# A Nanobody Against a CutC Homolog: Reading an Interface Through Its Substitutions

## The target and its site

The target is a homolog of the copper homeostasis protein CutC from Strongyloidea, a group of parasitic roundworms; the sequence shown may be a single domain of it. The binder is a nanobody of 118 residues. The structures are computer models, and every change in binding described here is likewise a model's prediction, not something observed at the bench. Residues are numbered sequentially along each chain as shown, not by an antibody scheme.

Target sequence: MGGRLEICIDSYESASNAVKGGADQLEVCSCVALGGLTPSIGLVRRLRASFPQMPLFAMLRPRGGNFIYTDEEVEVMLEDLRAFKAAGVTGFVFGALTLAGELDESVCAVLLRAAKPAPCTLHRAFDLIEDWSGALESAVKLGFKAILTRIARLDAVLKPPKTTVLVPQ

Starting binder sequence: QVKLEESGGGLVQAGGSLRLSCAASGSLSSFVDMGWFRQAPGKEREFVADINIGDGGTYYADSVKGRFTIYRDNYKNTVYLQMNSLKPEDTAVYYCNALDVKERKEYWGQGTQVTVSS

Predicted complex (target, then binder):
Amino acid sequence: MGGRLEICIDSYESASNAVKGGADQLEVCSCVALGGLTPSIGLVRRLRASFPQMPLFAMLRPRGGNFIYTDEEVEVMLEDLRAFKAAGVTGFVFGALTLAGELDESVCAVLLRAAKPAPCTLHRAFDLIEDWSGALESAVKLGFKAILTRIARLDAVLKPPKTTVLVPQ
Amino acid sequence: QVKLEESGGGLVQAGGSLRLSCAASGSLSSFVDMGWFRQAPGKEREFVADINIGDGGTYYADSVKGRFTIYRDNYKNTVYLQMNSLKPEDTAVYYCNALDVKERKEYWGQGTQVTVSS
Repeated sequence: MGGRLEICIDSYESASNAVKGGADQLEVCSCVALGGLTPSIGLVRRLRASFPQMPLFAMLRPRGGNFIYTDEEVEVMLEDLRAFKAAGVTGFVFGALTLAGELDESVCAVLLRAAKPAPCTLHRAFDLIEDWSGALESAVKLGFKAILTRIARLDAVLKPPKTTVLVPQ
Repeated sequence: QVKLEESGGGLVQAGGSLRLSCAASGSLSSFVDMGWFRQAPGKEREFVADINIGDGGTYYADSVKGRFTIYRDNYKNTVYLQMNSLKPEDTAVYYCNALDVKERKEYWGQGTQVTVSS
């Protein structure tokens, strides 16, 4: 529950510093200055080896710019996902949007299925969606375990008691 | 166009073994991931094991690692789940699942019951 420290990092040195600083989880990226892109497999492997107990969440974001991906770009994300699974990452961070600016449920569903059993976090592409409450419901239905916003991380597990999102039957 | 048919479920004593089979029919891309999920009464469907048809990579839920083995027949679109050292908490309906990445389609079987008695 609360008090968990997640640190976004894009180098071995920043990861090591985050671990020394008490991070509970690392979000592993490249090019944090560009908002975080898919990390190299080399970085992921070295972090897994050096910090075997640290939860590592790998970013799946093949390029900067918008989150509207072509079929080839989705295949790149899937190839990286499979490599990171084999390397022993704990989970994944990704998101995709349609041309209409809505959560791309088709792309997200494919990535979520490919990630099993690893938990997945919807990244800040969520902040670009006008109908955030509808997008939240969709993300929960699709199976994301957390959503990153510019305000806060939203954990799916923490929602039911007081501000429950109703799931239609 | 893929249709999935599970078999091999049944009743077994704790500590026993079962082998589940899932035969895929119809057109099946070489990019299909196939796997097993299970659902106990009143619970949500949960991931059990997965195999990538292209490269043979396998993945397991922590609760079944070391006890269950997923593998495929090299000549068929058939995936097996060998379940050893079964426990009462493994009791569930087991569903075969296949993911066709190029078509962006997920397919489910009808389910096969596994019951592990103490």

The site on the target combines helices and loops. It is rich in positive charge, from the target's Arg82, Lys85, Arg113 and Lys116, with smaller nonpolar patches at Leu78, Val110 and Ala114 and an acidic spot at Asp71.

In the starting model, the binder's Asp33 (CDR1) pairs with target Arg82, while its Asp50 (CDR2) and Glu106 (CDR3) pair with target Arg113. Binder Arg104 (CDR3) reaches target Asp71. Binder Asn97 hydrogen-bonds to Arg113, Leu99 lies against the same arginine, Val101 touches Leu78, and Tyr59 covers Lys85. Framework residues Phe37 and Phe47 add contacts at Arg113, Lys116 and Pro117.

## Step 1: Arginine 104 to glutamine

With arginine 104 to glutamine, this binder is predicted to grip the target much worse, so the starting design remains the best so far. Arg104, in CDR3, forms a salt bridge with target Asp71 and lies against Val110. The model finds no reliable placement for the glutamine variant. A likely reason is charge: glutamine is polar but neutral, and cannot replace the salt bridge.

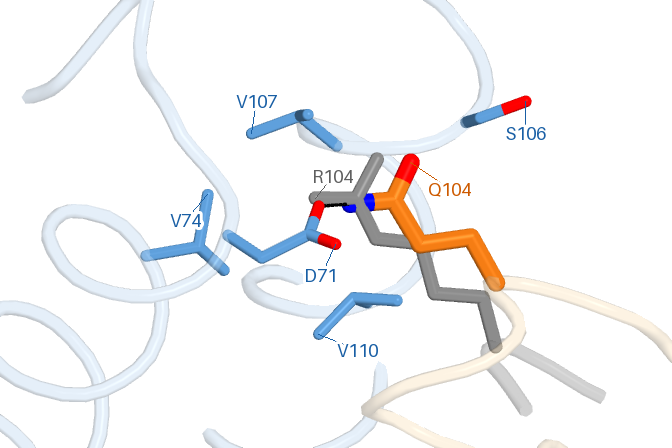
Arginine 104 to glutamine, with the old side chain in gray, the new one in orange and target residues, including Asp71 and Val110, in blue. Dashes in these pictures mark polar contacts in a single prediction; only those that persist from model to model count as bonds in the text.

## Step 2: Asparagine 97 to methionine

Entry — asparagine 97 to methionine, binder against the target: a predicted regression from the best design so far, which is kept. Asn97 sits in CDR3 and hydrogen-bonds to target Arg113. The methionine variant has no dependable modelled pose. Methionine's side chain has no comparable polar group, which probably costs the binder this hydrogen bond.

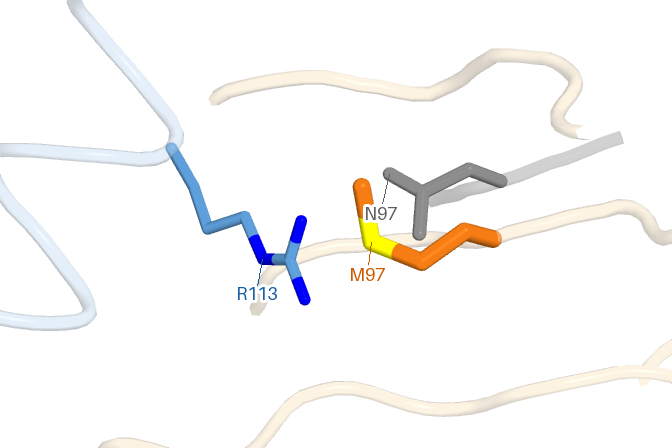
Asparagine 97 to methionine, beside target Arg113.

## Step 3: Asparagine 97 to phenylalanine

In the presence of asparagine 97 to phenylalanine, binding to the target appears greatly diminished in the prediction, and the substitution is dropped. The contact at stake is again the hydrogen bond to target Arg113, and again the model cannot place the variant with confidence. Phenylalanine is both nonpolar and much bulkier than asparagine, so lost polarity and poor fit may each contribute.

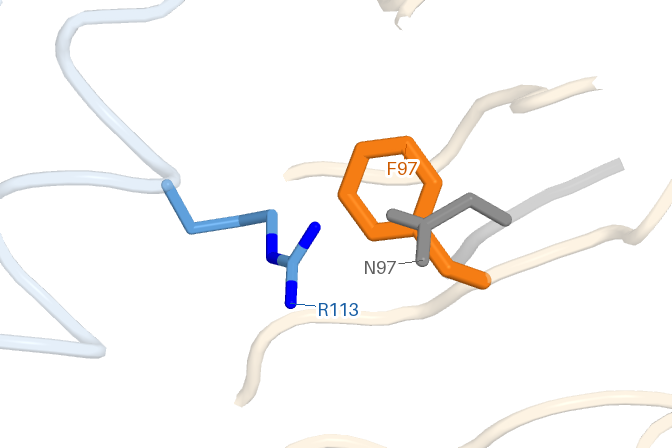
Asparagine 97 to phenylalanine, beside target Arg113.

## Step 4: Phenylalanine 31 to tyrosine

The binder with phenylalanine 31 to tyrosine is predicted to match the best design so far, and is not carried forward. Phe31, in CDR1, lies at the fringe of the interface, just grazing target Arg82; the tyrosine makes no lasting contact. The substitution adds only a hydroxyl to an aromatic ring, and with so little contact to begin with, a small effect is unsurprising.

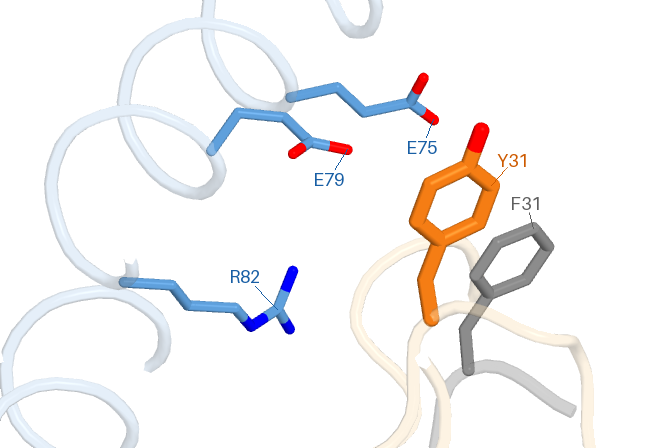
Phenylalanine 31 to tyrosine, near target Glu75, Glu79 and Arg82.

## Step 5: Asparagine 52 to aspartate

The asparagine 52 to aspartate change is predicted to help binding by a large margin, and becomes the best design so far. Asn52, in CDR2, had only a marginal contact with target Arg82; Asp52 forms a salt bridge with it. Opposite charges plausibly explain part of the gain. The whole pose also moves, however: binder Val32 now meets target Val110, Arg113 and Ala114, while Phe37 and Phe47 lose their earlier contacts.

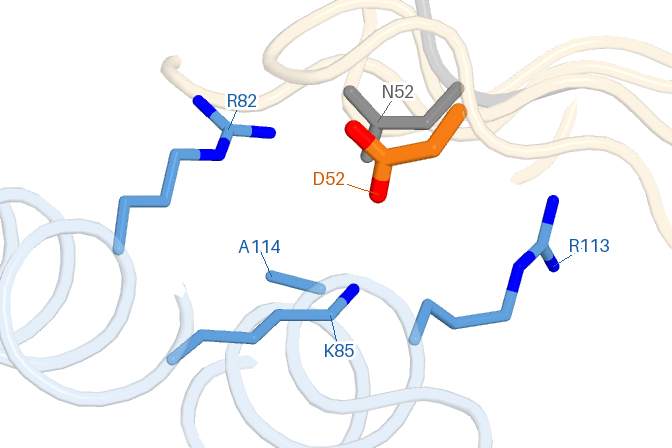
Asparagine 52 to aspartate, with the old binder laid onto the new pose, near target Arg82, Lys85, Arg113 and Ala114.

## Step 6: Glycine 54 to aspartate

With glycine 54 to aspartate in place, the binder is predicted to outperform the best design so far, and the substitution is carried forward. Gly54, also in CDR2, has no side chain and scarcely meets target Arg82. Asp54 lies against that arginine and forms a salt bridge with it, while Asp52 gives up its own. The added negative charge probably suits this basic part of the target.

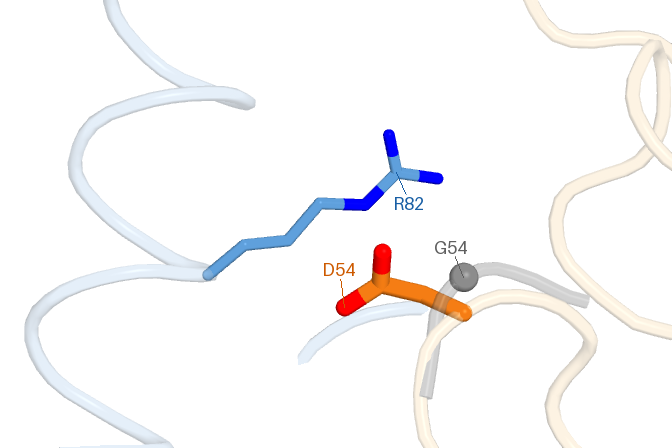
Glycine 54 to aspartate, beside target Arg82.

## Step 7: Aspartate 33 to leucine

With aspartate 33 to leucine, this binder is predicted to grip the target about the same, and the aspartate stays. In the current pose, Asp33 forms salt bridges with target Arg113 and Lys116. Leu33 instead rests on Ala114, and the pose shifts, restoring framework contacts from Phe37 and Phe47 while Asp50 loses a salt bridge with Lys116. Nonpolar contact may roughly offset the lost charge pairing.

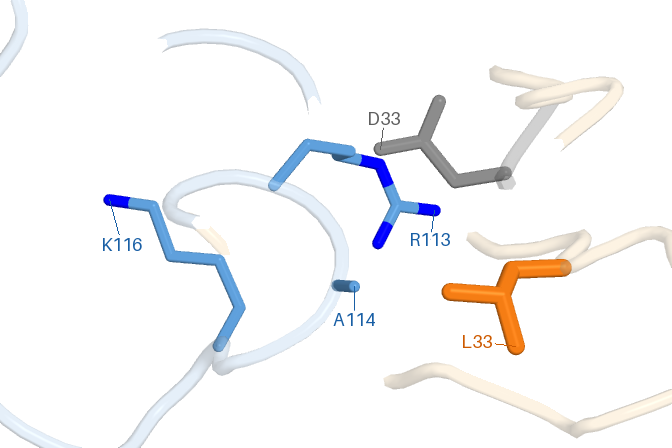
Aspartate 33 to leucine, near target Arg113, Ala114 and Lys116.

## Step 8: Leucine 99 to alanine, lysine 102 to arginine, glutamate 106 to aspartate

Entry — leucine 99 to alanine with lysine 102 to arginine and glutamate 106 to aspartate, binder against the target: a large predicted regression from the best design so far, which stands. All three residues are in CDR3. Leu99 covers target Ala109, Val110 and Arg113, Glu106 pairs with Arg113, and Lys102 is peripheral. The variant has no trustworthy pose. Two shortened side chains may weaken these contacts, but the blame cannot be divided.

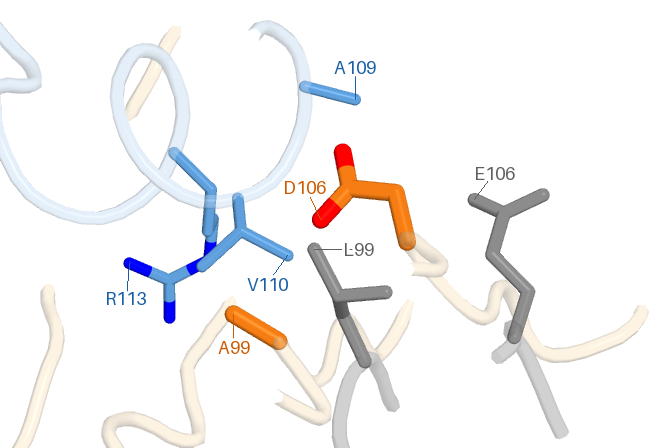
Leucine 99 to alanine and glutamate 106 to aspartate, near target Ala109, Val110 and Arg113.

## Step 9: Leucine 28 to isoleucine

In the presence of leucine 28 to isoleucine, binding to the target appears diminished in the prediction, and the leucine is kept. Neither side chain, in CDR1, has a steady target contact. Elsewhere, binder Val101 gains contact with target Val110 as Arg104 loses it. These small exchanges do not clearly explain the result.

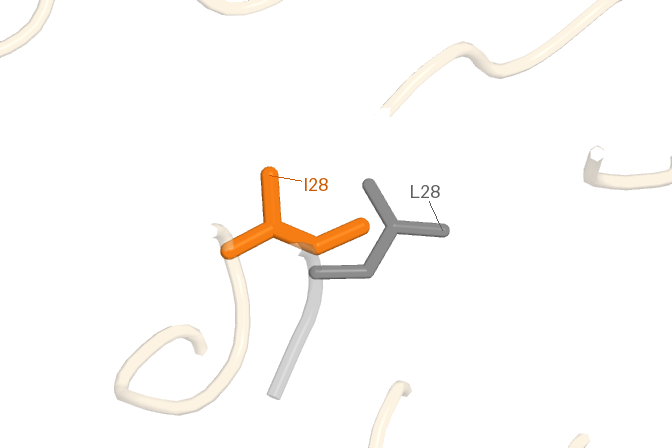
Leucine 28 to isoleucine, with no target residue close enough to be drawn.

## Step 10: Leucine 99 to arginine

The binder with leucine 99 to arginine is predicted to fall far short of the best design so far, and is set aside. Leu99 offers a nonpolar surface to target Ala109 and Val110 and to the side chain of Arg113. No pose for the variant is reliable. Arginine brings positive charge close to a target arginine, so repulsion is a reasonable suspect.

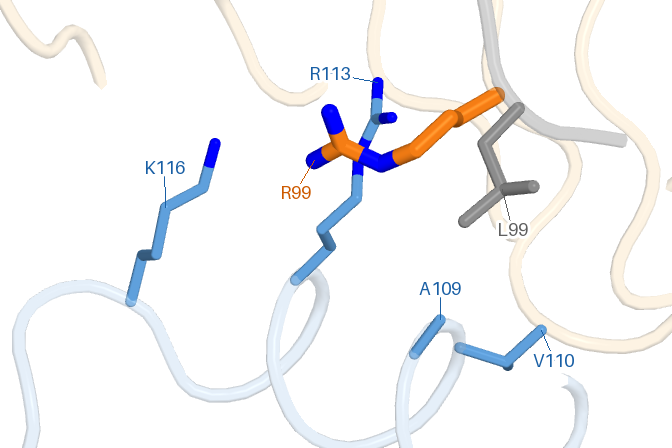
Leucine 99 to arginine, with the variant laid onto the earlier design's pose, near target Ala109, Val110, Arg113 and Lys116.

## Step 11: Valine 32 to leucine, tyrosine 59 to alanine, asparagine 97 to aspartate

The change of valine 32 to leucine, tyrosine 59 to alanine and asparagine 97 to aspartate is predicted to hurt binding badly, and none is retained. Val32 touches target Val110, Arg113 and Ala114; the side chain of Tyr59 hydrogen-bonds to the backbone of Lys116 and covers Pro117; Asn97 holds Arg113. The new pose is uncertain. Alanine cannot reproduce tyrosine's ring or hydrogen bond, though the shares of the three remain unknown.

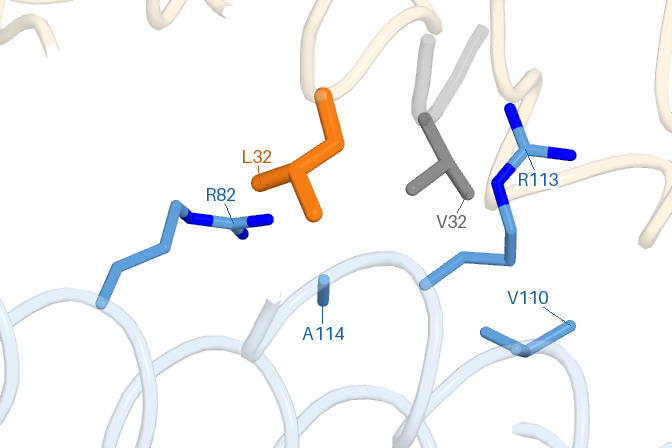
Valine 32 to leucine, near target Arg82, Val110, Arg113 and Ala114.

## Step 12: Valine 32 to alanine, aspartate 54 to asparagine, tyrosine 59 to serine

With valine 32 to alanine, aspartate 54 to asparagine and tyrosine 59 to serine in place, the binder is predicted to underperform the best design so far by a wide margin, so that design is unchanged. Ala32 and Asn54 hold no steady target contact, and Ser59 keeps only faint ones. The pose shifts, and binder Asp33 turns from target Arg113 and Lys116 to Arg82. Lost charge and lost side-chain bulk probably both matter, in unknown proportion.

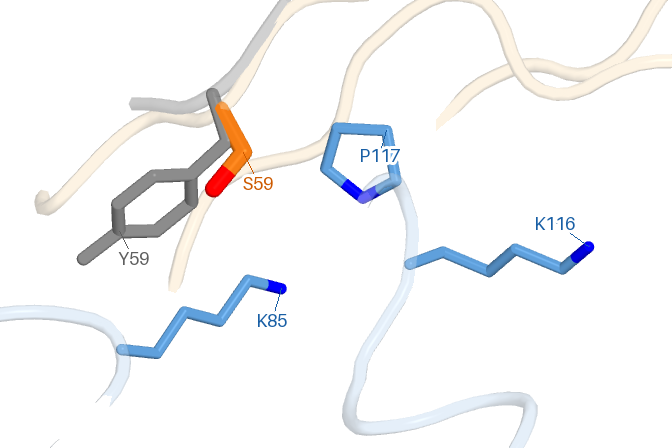
Tyrosine 59 to serine, with the old binder laid onto the new pose, near target Lys85, Lys116 and Pro117.

## Step 13: Aspartate 52 to glutamate

With aspartate 52 to glutamate, this binder is predicted to grip the target much worse, and the aspartate remains. In the current model Asp52 pairs with target Lys85; the glutamate variant has no confident placement. Both side chains are negative, but glutamate is longer, which suggests that size matters here as well as charge.

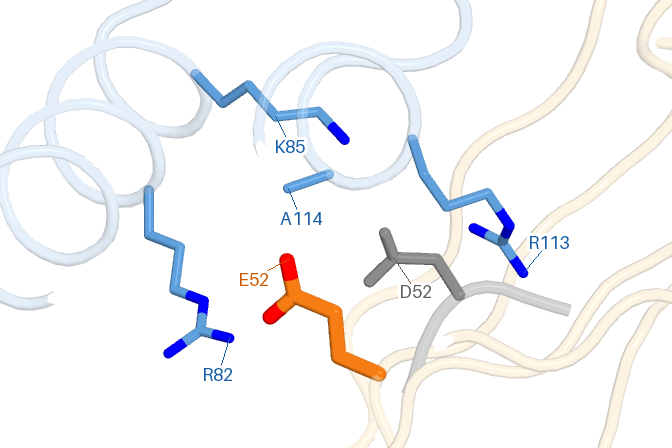
Aspartate 52 to glutamate, near target Arg82, Lys85, Arg113 and Ala114.

## Step 14: Phenylalanine 31 to serine, leucine 99 to tryptophan, arginine 104 to methionine

Entry — phenylalanine 31 to serine with leucine 99 to tryptophan and arginine 104 to methionine, binder against the target: a large predicted regression from the best design so far, which is kept. Phe31 is marginal, but Leu99 covers target Ala109, Val110 and Arg113, and Arg104 pairs with Asp71. The variant cannot be placed reliably. Methionine has no charge to offer Asp71, a likely contributor, though the combination hides each share.

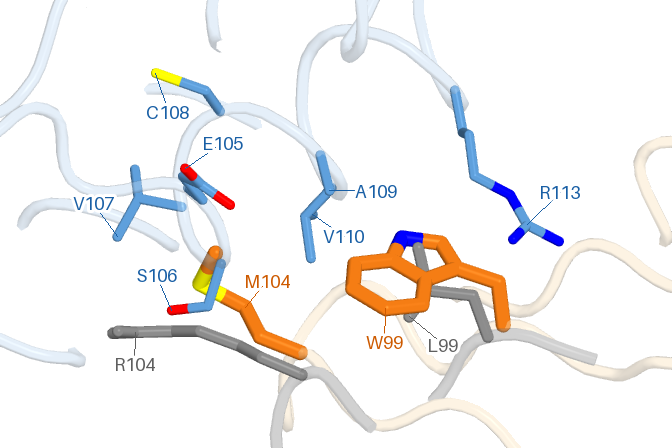
Arginine 104 to methionine and leucine 99 to tryptophan, with the variant laid onto the earlier design's pose, near target residues including Val107, Val110 and Arg113.

## Step 15: Aspartate 33 to leucine, aspartate 100 to serine, valine 101 to alanine

In the presence of aspartate 33 to leucine, aspartate 100 to serine and valine 101 to alanine, binding to the target appears enhanced in the prediction, and all three are carried forward. Leu33 rests on target Ala114, Ser100 has no steady contact, and Ala101 only grazes Leu78. The pose shifts, with Phe37 and Phe47 regaining framework contacts. Leucine 33 alone was neutral in step 7, so the gain may depend on the combination; the contacts do not show how.

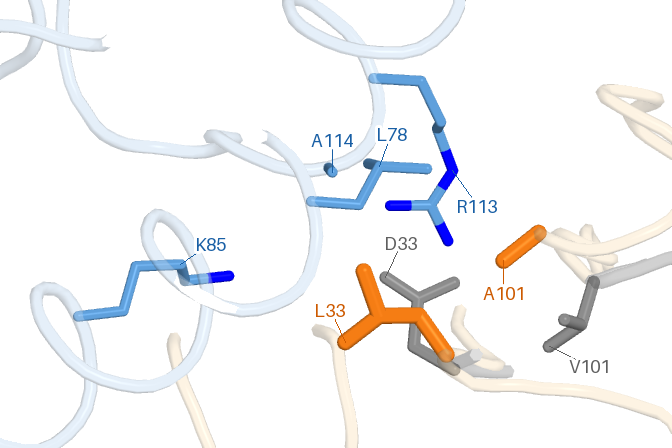
Aspartate 33 to leucine and valine 101 to alanine, with the old binder laid onto the new pose, near target Leu78, Lys85, Arg113 and Ala114.

## Step 16: Valine 32 to serine, leucine 33 to tyrosine, tyrosine 59 to glutamate

The binder with valine 32 to serine, leucine 33 to tyrosine and tyrosine 59 to glutamate is predicted to underperform the best design so far, and is not adopted. Ser32 loses Val32's contact with target Arg82. Tyr33 still touches Ala114, and Glu59 still meets Lys85 and adds Pro117. Binder Asp55 even gains a salt bridge with Arg82, while Leu99 loses Ala114. Weaker nonpolar contact may contribute, but no single substitution can be blamed.

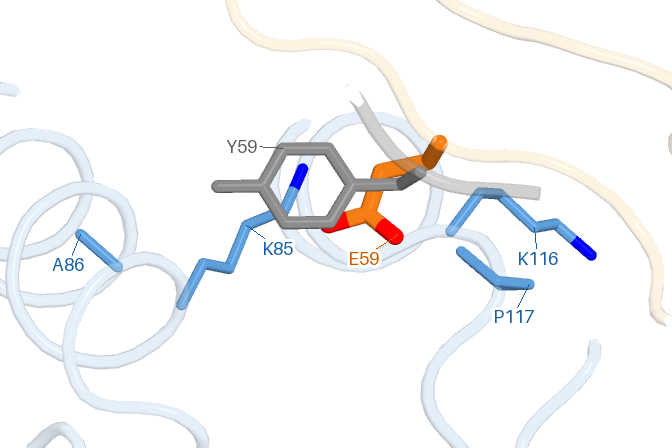
Tyrosine 59 to glutamate, near target Lys85, Ala86, Lys116 and Pro117.

## Step 17: Leucine 33 to aspartate

The leucine 33 to aspartate change is predicted to hurt binding, and the leucine stays. Asp33 recovers salt bridges with target Arg113 and Lys116, and Asp50 regains one with Lys116, but contact with Ala114 from residue 33 is lost and Phe37 and Phe47 withdraw. With serine 100 and alanine 101 present, the nonpolar side chain seems worth more than the extra charge pairing.

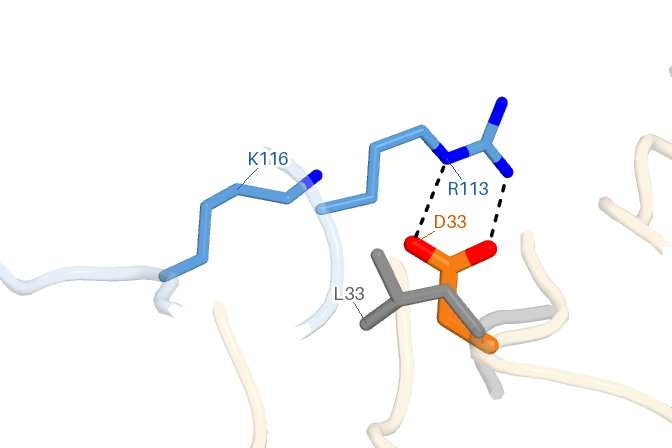
Leucine 33 to aspartate, with the old binder laid onto the new pose, near target Arg113 and Lys116.

## The best design overall

The best design is the one from step 15. It carries leucine 33, aspartate 52, aspartate 54, serine 100 and alanine 101, and is predicted to bind far better than the starting design.

Final binder sequence: QVKLEESGGGLVQAGGSLRLSCAASGSLSSFVLMGWFRQAPGKEREFVADIDIDDGGTYYADSVKGRFTIYRDNYKNTVYLQMNSLKPEDTAVYYCNALSAKERKEYWGQGTQVTVSS

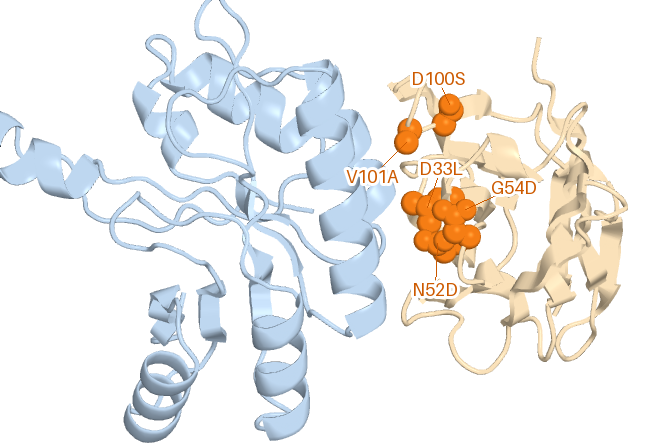
The whole final complex, with the target in pale blue, the binder in pale orange and the side chains that differ from the start as orange spheres.

## What this target wants from a binder

The predictions favor negative charge in CDR2 facing the target's basic cluster. In the final model, aspartates 52 and 54 both pair with Arg82, and Asp50 pairs with Lys85 and Arg113. Position 52 favors aspartate over both asparagine and the longer glutamate. Position 54 favors aspartate over glycine; asparagine there was tried only in a losing combination. Asp50 was never varied, so its value is inferred from its contacts.

CDR3 needs a more varied set. Position 104 wants a positive charge for target Asp71: neutral glutamine fails alone, and methionine fails in company. Position 97 favors asparagine beside Arg113, over methionine and phenylalanine. Position 99 favors leucine over arginine, while alanine and tryptophan are doubtful because they were tested only alongside other changes. Glu106 pairs with Arg113, but its one substitution was also part of a group.

In CDR1, leucine 33 suits the small nonpolar Ala114, an advantage that appears only with serine 100 and alanine 101 present. Val32 and Tyr59 look useful, yet every replacement there came in a combination. Position 31 tolerates tyrosine, and leucine 28 is best left alone, for reasons the contacts do not reveal.

The predictions therefore advise against placing positive charge near Arg113 at position 99, removing it opposite Asp71, or assuming that one acidic residue can stand in for another.